# Side-chain swaps in an antibody Fv against a pyrin domain protein

The starting design is an antibody Fv whose heavy-chain and light-chain loops sit against the N-terminal helix and neighbouring surfaces of a pyrin domain-containing protein from Characoidei fishes. All structures and outcomes here are computed, and none has been tested by experiment.

Target sequence, possibly one domain of the full protein: MNIYSDYYTALEELNAEELKRFQWHLVQGVLDGKPPMAKVKVEGVSLDETVTQLMQFYDDKVAVNVTMTALRRMNQNQLARQLDQVLISGNGPPSSPSVTCNP

Starting design: VH: DVQLQESGPGLVKPSQSLSLTCTVTGYSATNIYTWNWIRQFPGNKLEWMGYIRQKGKTHYNPSLKSRISITRDTSKNQFFLQLNSVTTEDTATYYCAILRSSSSYWGQGTLVTVSA VL: DIVLTQSPTIMSVSPGEKVTLTCSASSSILPFQLYWYQQKPGSSPKVWIYSASNLASGVPARFSGSGSGTSYSLTISSMEAEDAASYFCLQRSGPLYTFGGGTKLELK

Folding the sequences together gives this model.
Amino acid sequence: MNIYSDYYTALEELNAEELKRFQWHLVQGVLDGKPPMAKVKVEGVSLDETVTQLMQFYDDKVAVNVTMTALRRMNQNQLARQLDQVLISGNGPPSSPSVTCNP
Amino acid sequence: DVQLQESGPGLVKPSQSLSLTCTVTGYSATNIYTWNWIRQFPGNKLEWMGYIRQKGKTHYNPSLKSRISITRDTSKNQFFLQLNSVTTEDTATYYCAILRSSSSYWGQGTLVTVSA
Amino acid sequence: DIVLTQSPTIMSVSPGEKVTLTCSASSSILPFQLYWYQQKPGSSPKVWIYSASNLASGVPARFSGSGSGTSYSLTISSMEAEDAASYFCLQRSGPLYTFGGGTKLELK
């Protein structure tokens, strides 16, 4: 289940340069068979707007996979795991790895 | 299993600082949660005061930005509120909370009265 | 800055009646930014509805949420005694959390 607050809080750990790199990945496309996001929607915008556009553009499962794939390509593997545990397993402190769902 | 408990003085004089501690138990640290202070005024209105992240990044309500400081001690699973230059309008029940959109963990609240 | 307005401040409702609580935003917001909290006397608030329409765990099915733009609602299809509480809407935009003023729901 995707929740704006969880996306924002997780991705807030990215600094300005890392946010730009994340946005670049969204524009290039990260998942085979899924459209990339439009450059005009995400390039240079705030984290808040990035999360808003991401959640409006993709359905829930695709949005999670796109986000985690982009983070992994940036070597943000710990952040990808934390987001996966929260978004797939629901709200609450994670105590173990969550079950991964494929798109 | 996550529990939060506020502690600190219940009475503060005007122009002094209000200082509170939140102790968190039963919680594994994660970068995903916000560690918040929220107060409830007489008359029931709620005000979000600010939060701190596990790595120390803070955000404050703009109305309080000049007077508020939130800090943490990760070794004790504690975070702290300091509100400077208080007036009687700061009299409220102060909560610490870990917020998620579909769930939240709150302390029971502590009343702080600002009076001479 | 977003201002969330909840009216009325107090609402008295008989058992079994339909209840609609409203939250009006000073400018347009998105449903996934909007939440409802319930608070009973002597207790801390808790998440009741998230992303405008999703029930938090343990919330009875008689509750629902809806809305878009500047107008959001929490509905109880049939008032129960245990539903008497204060209800607050909340909006999160970026790092900022903003609460509405609340509506106290009382049983007649």
């Amino acid at each position: 289940m995707n929740i704006y607050s969880d996306y924002y809080t997780a991705l807030e750990e990215l600094n300005a340069e890392e946010l730009k790199r994340f946005q670049w990945h969204l524009v290039q496309g990260v998942l085979d068979g899924k459209p990339p996001m439009a450059k005009v929607k995400v390039e240079g915008v705030s984290l808040d707007e990035t999360v808003t556009q991401l959640m409006q553009f993709y359905d829930d499962k695709v949005a999670v996979n796109v986000t985690m794939t982009a983070l992994r390509r940036m070597n943000q593997n710990q952040l990808a795991r934390q987001l996966d545990q929260v978004l797939i397993s629901g709200n609450g402190p994670p105590s173990s790895p969550s079950v991964t769902c494929n798109p | 299993d996550v529990q939060l408990q506020e502690s600190g003085p219940g009475l503060v004089k005007p122009s002094q600082s209000l200082s509170l501690t939140c102790t968190v138990t039963g919680y594994s640290a994660t970068n995903i949660y916000t560690w918040n202070w929220i107060r409830q005024f007489p008359g029931n209105k709620l005000e979000w005061m600010g939060y701190i992240r596990q790595k120390g990044k803070t955000h404050y309500n703009p109305s309080l930005k000049s007077r508020i400081s939130i800090t943490r001690d990760t070794s004790k699973n504690q975070f702290f509120l300091q509100l400077n230059s208080v007036t009687t309008e700061d009299t409220a029940t102060y909560y610490c909370a870990i917020l998620r959109s579909s769930s939240s963990y709150w302390g029971q609240g502590t009343l702080v009265t600002v009076s001479a | 800055d977003i201002v969330l307005t909840q009216s009325p401040t107090i609402m008295s409702v008989s058992p079994g009646e339909k209840v609609t609580l409203t939250c009006s935003a000073s400018s347009s917001i998105l449903p996934f930014q909007l939440y409802w909290y319930q608070q009973k006397p002597g207790s801390s608030p808790k998440v009741w509805i998230y992303s405008a329409s999703n029930l938090a765990s343990g919330v009875p099915a008689r509750f629902s949420g809806s809305g878009s733009g500047t107008s959001y609602s929490l509905t109880i299809s049939s008032m129960e005694a245990e539903d008497a509480a204060s209800y607050f809407c909340l909006q999160r935009s970026g790092p900022l959390y903003t609460f509405g003023g609340g509506t106290k729901l009382e049983l007649k």

Numbering runs sequentially along each chain, without an antibody scheme. Light-chain loops cover the target's first residues and reach its Thr52 and Met55. Heavy-chain CDR-H2 faces target Glu12 and Glu13, while CDR-H1 and CDR-H3 meet the helix carrying Gln82 and the C-terminal tail. Each design is made from, and compared with, the running best, initially the starting design.

## 1. Light-chain Arg92→Ala

In CDR-L3, Arg92 hydrogen-bonds to the backbone and side chain of target Ser5 and to Thr9. With alanine here the design ranks far worse and has no reliable docking position. A methyl group can neither reach these partners nor donate hydrogen bonds, so the swap probably removes an anchor.

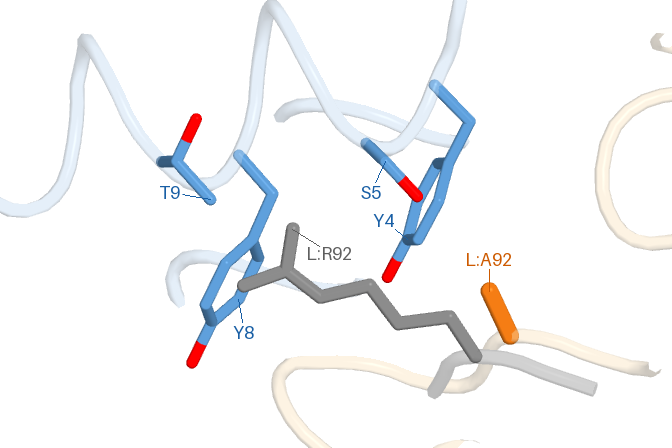
Light-chain Arg92→Ala near target Tyr4, Ser5, Tyr8 and Thr9, with the old side chain gray, the new one orange and target residues blue. Dashes in these pictures mark polar contacts in a single prediction; a bond that most other predictions lack is treated as absent in the text.

## 2. Heavy-chain Thr30→Val

Thr30, in CDR-H1, only brushes target Gln82. Predicted affinity is essentially unchanged, and the swap is not kept. Valine makes no lasting contact, suggesting that the threonine hydroxyl contributes little. Elsewhere, heavy-chain Ser101 and light-chain Ser51 gain hydrogen bonds to target Asp6 and Asn2, without net benefit.

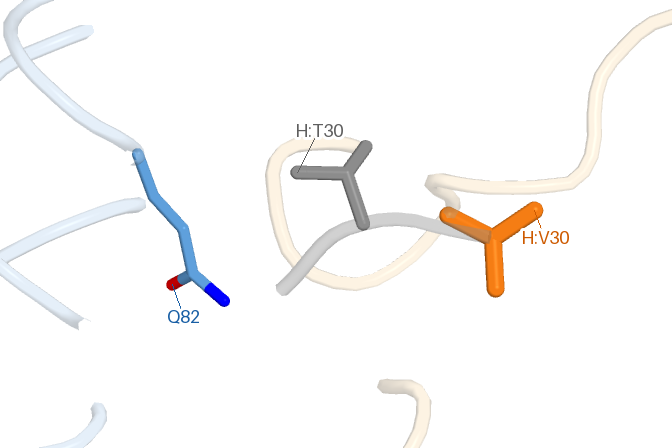
Heavy-chain Thr30→Val beside target Gln82.

## 3. Light-chain Tyr97→Gln

The CDR-L3 residue Tyr97 grazes target Ser5. Replacing it is predicted to weaken binding. Glutamine has no consistent target contact, and although heavy-chain Ser101 gains a hydrogen bond to Ser5, light-chain Arg92 loses its bond to Thr9. The ring may help indirectly by holding neighbouring side chains in place.

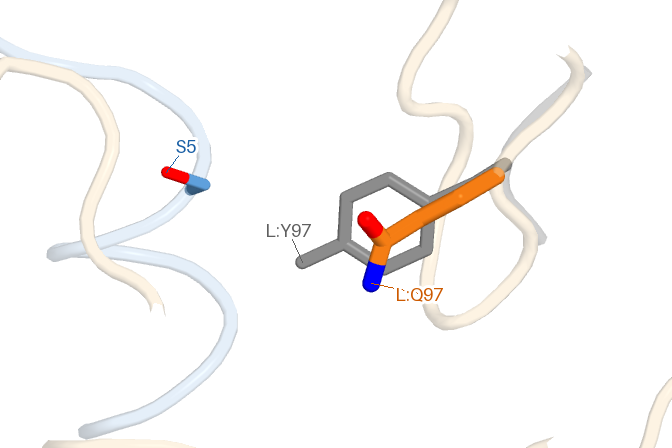
Light-chain Tyr97→Gln beside target Ser5.

## 4. Heavy-chain Tyr33→Arg

Tyr33 of CDR-H1 lies against the target's tail, hydrogen-bonding to the Gly92 backbone and packing on Pro93 and Pro94. The arginine variant is expected to be a much weaker binder, and its placement on the target is uncertain. A long, charged side chain may be hard to accommodate here, though no dependable contacts are available to show why.

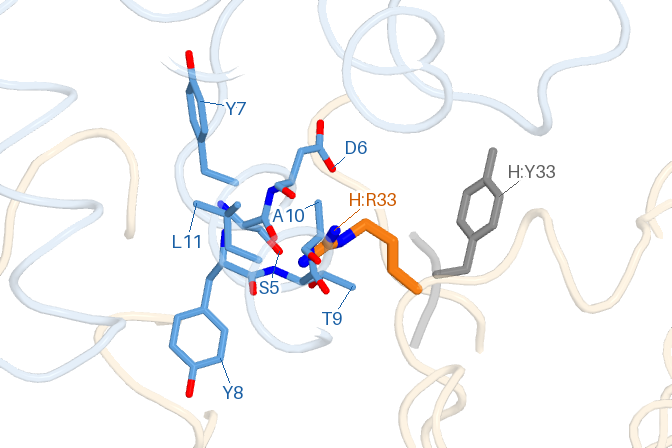
Heavy-chain Tyr33→Arg, with the variant laid onto the earlier design's pose near target residues Ser5 to Leu11.

## 5. Heavy-chain Ser103→Pro

In CDR-H3, Ser103 makes only glancing contact with target Asn91 and Gly92. The design ranks about level with the running best, which stays in place. Proline does not hold on to the target, and nearby packing shifts slightly, with heavy-chain Thr34 meeting target Thr9. The loop appears to tolerate a more rigid backbone without profiting from it.

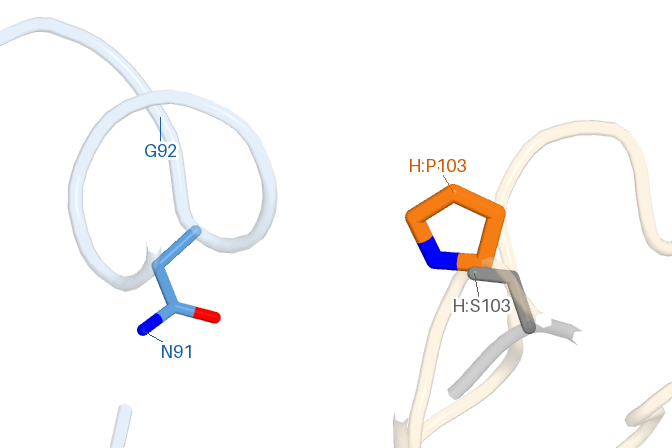
Heavy-chain Ser103→Pro near target Asn91 and Gly92.

## 6. Heavy-chain Ser28→Lys

Ser28 sits in CDR-H1, just within reach of target Pro94. By the score, lysine makes no real difference, and it is not carried forward. It finds no stable partner, plausibly because this proline- and serine-rich stretch of tail offers no acidic side chain.

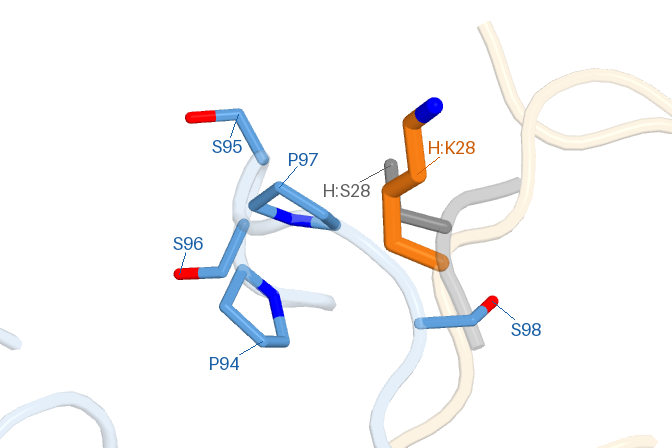
Heavy-chain Ser28→Lys near target residues Pro94 to Ser98.

## 7. Heavy-chain Thr30→Asn / light-chain Asn54→Tyr

Both old residues are peripheral: heavy-chain Thr30 skims target Gln82, and light-chain Asn54, in CDR-L2, skims Met1. Predicted affinity increases, and this design becomes the running best.

Heavy-chain Asn30 hydrogen-bonds through its backbone to target Gln82. Light-chain Tyr54 packs on and hydrogen-bonds to target Asn2, which light-chain Ser51 now also engages. Tyrosine's reach and hydroxyl plausibly suit this polar end of the target, but neither swap is tested alone, so the gain belongs to the pair.

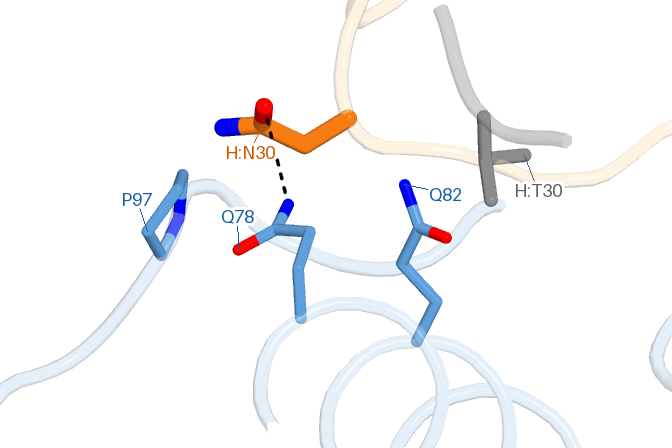
Heavy-chain Thr30→Asn near target Gln78, Gln82 and Pro97, with the old binder laid onto the new pose.

## 8. Heavy-chain Ser101→Tyr

In the running best, Ser101 of CDR-H3 packs on target Ile3 and hydrogen-bonds to the Ser5 and Asp6 backbone and the Asp6 side chain. Its own backbone also bonds to Asp6. The tyrosine variant is inferior by the score.

The ring packs on target Met1, Ile3, Asp6 and Asn91, and the residue gains a hydrogen bond to Asn91, but of the old bonds only the one from its own backbone survives. Broader packing apparently cannot replace a small hydroxyl fitted against the start of the helix.

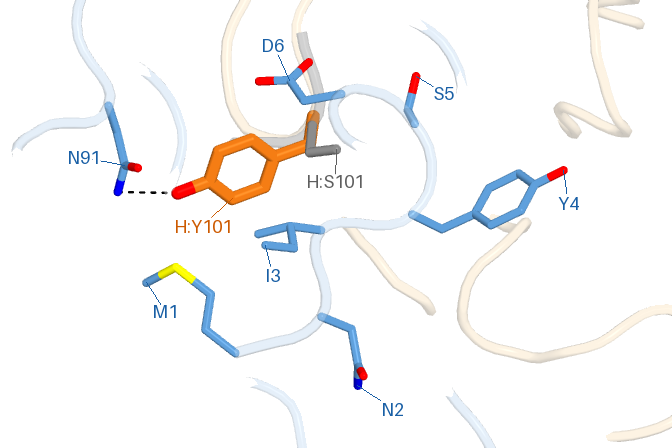
Heavy-chain Ser101→Tyr among target residues Met1 to Asp6 and Asn91.

## 9. Heavy-chain Tyr51→Leu / Tyr105→Val

Tyr51, in CDR-H2, hydrogen-bonds to target Glu12, while Tyr105, in CDR-H3, rests on Pro93. Together the swaps are predicted to weaken binding sharply. Neither new residue keeps a regular target contact. Leucine cannot hydrogen-bond to a carboxylate through its side chain, and valine is probably too short to reach the proline, but their shares of the loss cannot be separated.

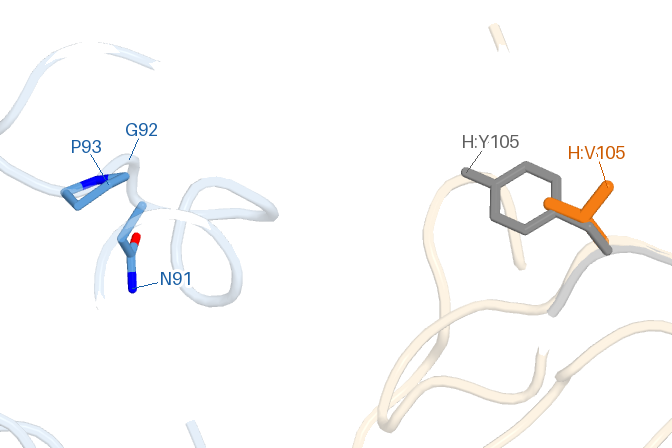
Heavy-chain Tyr105→Val near target Asn91, Gly92 and Pro93.

## 10. Heavy-chain Tyr51→Asp / light-chain Phe32→Ile

Heavy-chain Tyr51 bonds to target Glu12, and light-chain Phe32, in CDR-L1, packs against Tyr4, Thr52, Met55 and Gln56. This combination ranks far worse, with no trustworthy model of the complex. Aspartate would bring negative charge toward Glu12, and isoleucine would offer less surface to the largely hydrophobic patch. Either change, or both, could be responsible.

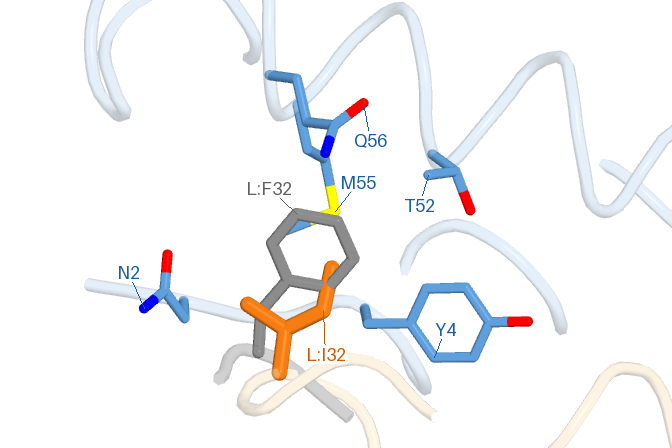
Light-chain Phe32→Ile near target Asn2, Tyr4, Thr52, Met55 and Gln56.

## 11. Light-chain Tyr35→Asn / Gly94→Leu

Tyr35 of CDR-L1 hydrogen-bonds to the backbone of target Ser5, and the backbone of Gly94 in CDR-L3 bonds to Tyr4. Predicted affinity decreases steeply, and the Fv no longer settles convincingly on the target. Asparagine may fall short of Ser5, while leucine may crowd a close backbone approach. The paired swaps leave both explanations open.

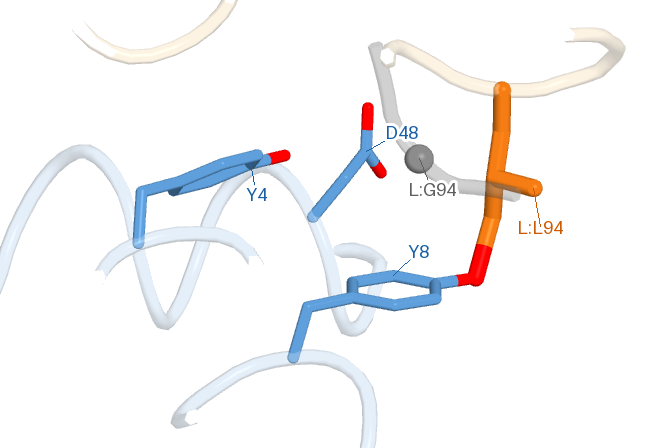
Light-chain Gly94→Leu near target Tyr4, Tyr8 and Asp48.

## 12. Heavy-chain Arg53→Thr

Arg53, in CDR-H2, forms salt bridges with target Glu12 and Glu13, packs on Thr9 and Glu13, and hydrogen-bonds to the Thr9 backbone. The threonine variant is expected to be a stronger binder and takes over as the running best.

Threonine packs on Glu12 and hydrogen-bonds to Glu13. The backbones of heavy-chain Gln54 and Lys55 now also bond to Glu13, although Lys55 gives up its salt bridge. A shorter side chain seems to let the loop wrap around the glutamate, outweighing the lost charge pairs.

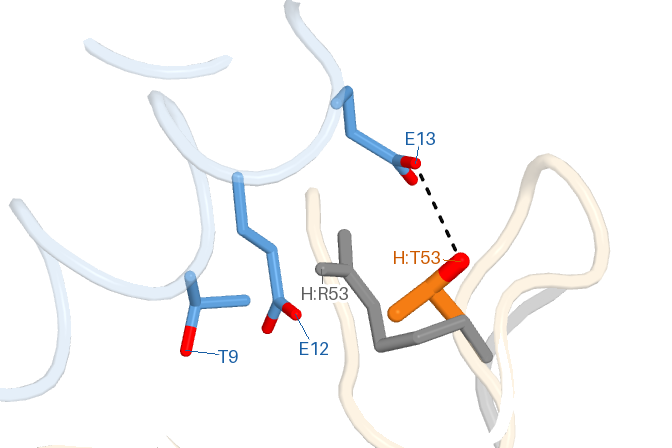
Heavy-chain Arg53→Thr beside target Thr9, Glu12 and Glu13.

## 13. Heavy-chain Thr53→Tyr

The newly placed Thr53 lies against target Glu12 and bonds to Glu13. With tyrosine, the design is far inferior by the score.

Tyrosine packs on and hydrogen-bonds to target Thr9 and Glu12, and heavy-chain Lys55 regains its salt bridge. However, the backbone bonds from heavy-chain Gln54 and Lys55 to Glu13 disappear. Like arginine, the bulky ring probably keeps the loop from closing in, and it lacks arginine's compensating charge.

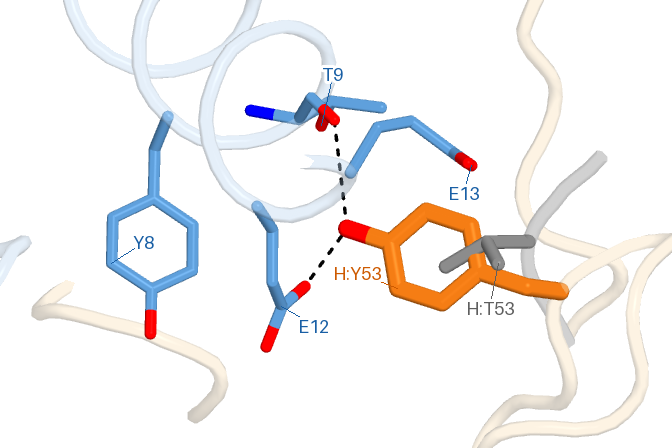
Heavy-chain Thr53→Tyr near target Tyr8, Thr9, Glu12 and Glu13.

## 14. Heavy-chain Lys57→Asp

In the running best, Lys57 of CDR-H2 hydrogen-bonds to the backbone of target Glu12. It also bonds to that of Leu14. The charge reversal is predicted to weaken binding greatly and leaves the binding mode unresolved. Aspartate cannot donate to backbone carbonyls as lysine does, and the nearby glutamates would likely repel it.

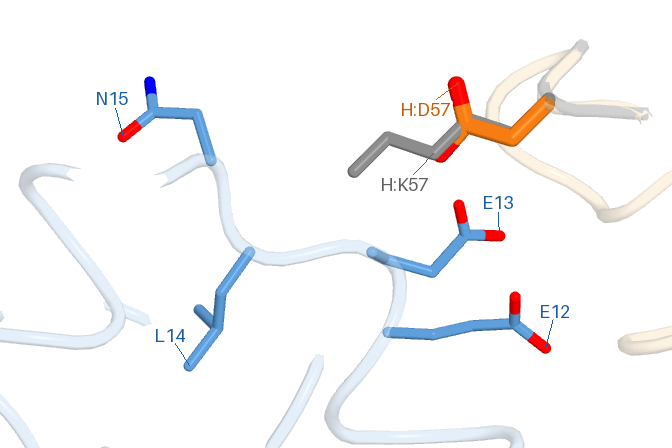
Heavy-chain Lys57→Asp, with the variant laid onto the earlier design's pose near target Glu12, Glu13, Leu14 and Asn15.

## 15. Heavy-chain Tyr33→Gly

By this stage Tyr33 has left the target's tail and only grazes Thr9. The glycine variant ranks better and becomes the running best.

Glycine's contact with Thr9 is equally faint, but neighbouring heavy-chain Ile32 gains packing on target Asp6. Removing the side chain may give CDR-H1 room to settle against the helix. A need for space would also fit the poor result with arginine, although that swap was made in the starting design.

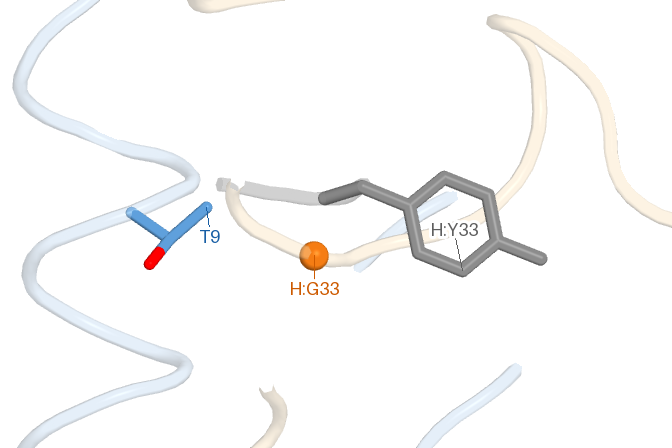
Heavy-chain Tyr33→Gly beside target Thr9.

## The final design

The best design overall carries heavy-chain Thr30→Asn / Tyr33→Gly / Arg53→Thr and light-chain Asn54→Tyr. It ranks far better than the start, with a confidently predicted interface.

Final sequence: VH: DVQLQESGPGLVKPSQSLSLTCTVTGYSANNIGTWNWIRQFPGNKLEWMGYITQKGKTHYNPSLKSRISITRDTSKNQFFLQLNSVTTEDTATYYCAILRSSSSYWGQGTLVTVSA VL: DIVLTQSPTIMSVSPGEKVTLTCSASSSILPFQLYWYQQKPGSSPKVWIYSASYLASGVPARFSGSGSGTSYSLTISSMEAEDAASYFCLQRSGPLYTFGGGTKLELK

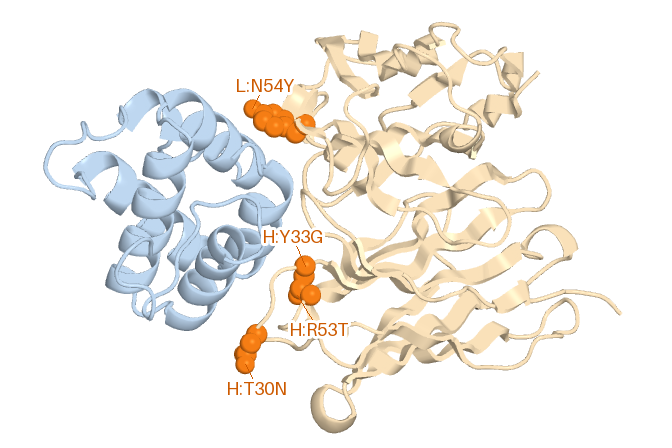
The whole final complex, with the target pale blue, the binder pale orange and side chains that differ from the start as orange spheres.

## What this target wants from a binder

The predictions favor hydrogen-bond donors fitted closely to the target's N-terminal helix. Light-chain Arg92 supplies a long donor for Ser5 and Thr9 and, in the final design, a salt bridge to Glu12. Heavy-chain Ser101 supplies a small hydroxyl at Ser5 and Asp6. Around Glu12 and Glu13, the favored arrangement is heavy-chain Tyr51, Lys57 and His59 as polar partners, with a short threonine at 53 that lets the loop's backbone take part.

On one flank, heavy-chain Ile32, with glycine beside it, packs between the helices carrying target Asp6 and Gln82, and heavy-chain Asn30 bonds to Gln78 and Gln85. On the other, light-chain Phe32 covers target Tyr4, Thr52 and Met55, light-chain Gly94 bonds to Tyr4, and light-chain Tyr54 rests on Asn2. Support for Asn30, Tyr51, Phe32, Gly94 and Tyr54 on these chains comes from contacts and paired swaps, so their individual value is less certain.

The predictions disfavor acidic residues facing the glutamates, bulky side chains at heavy-chain 53 and 101, arginine at heavy-chain 33, and the tested losses of light-chain Arg92 or Tyr97. Swaps at heavy-chain 28 and 103 change little, and the final interface does without the target's proline-rich tail.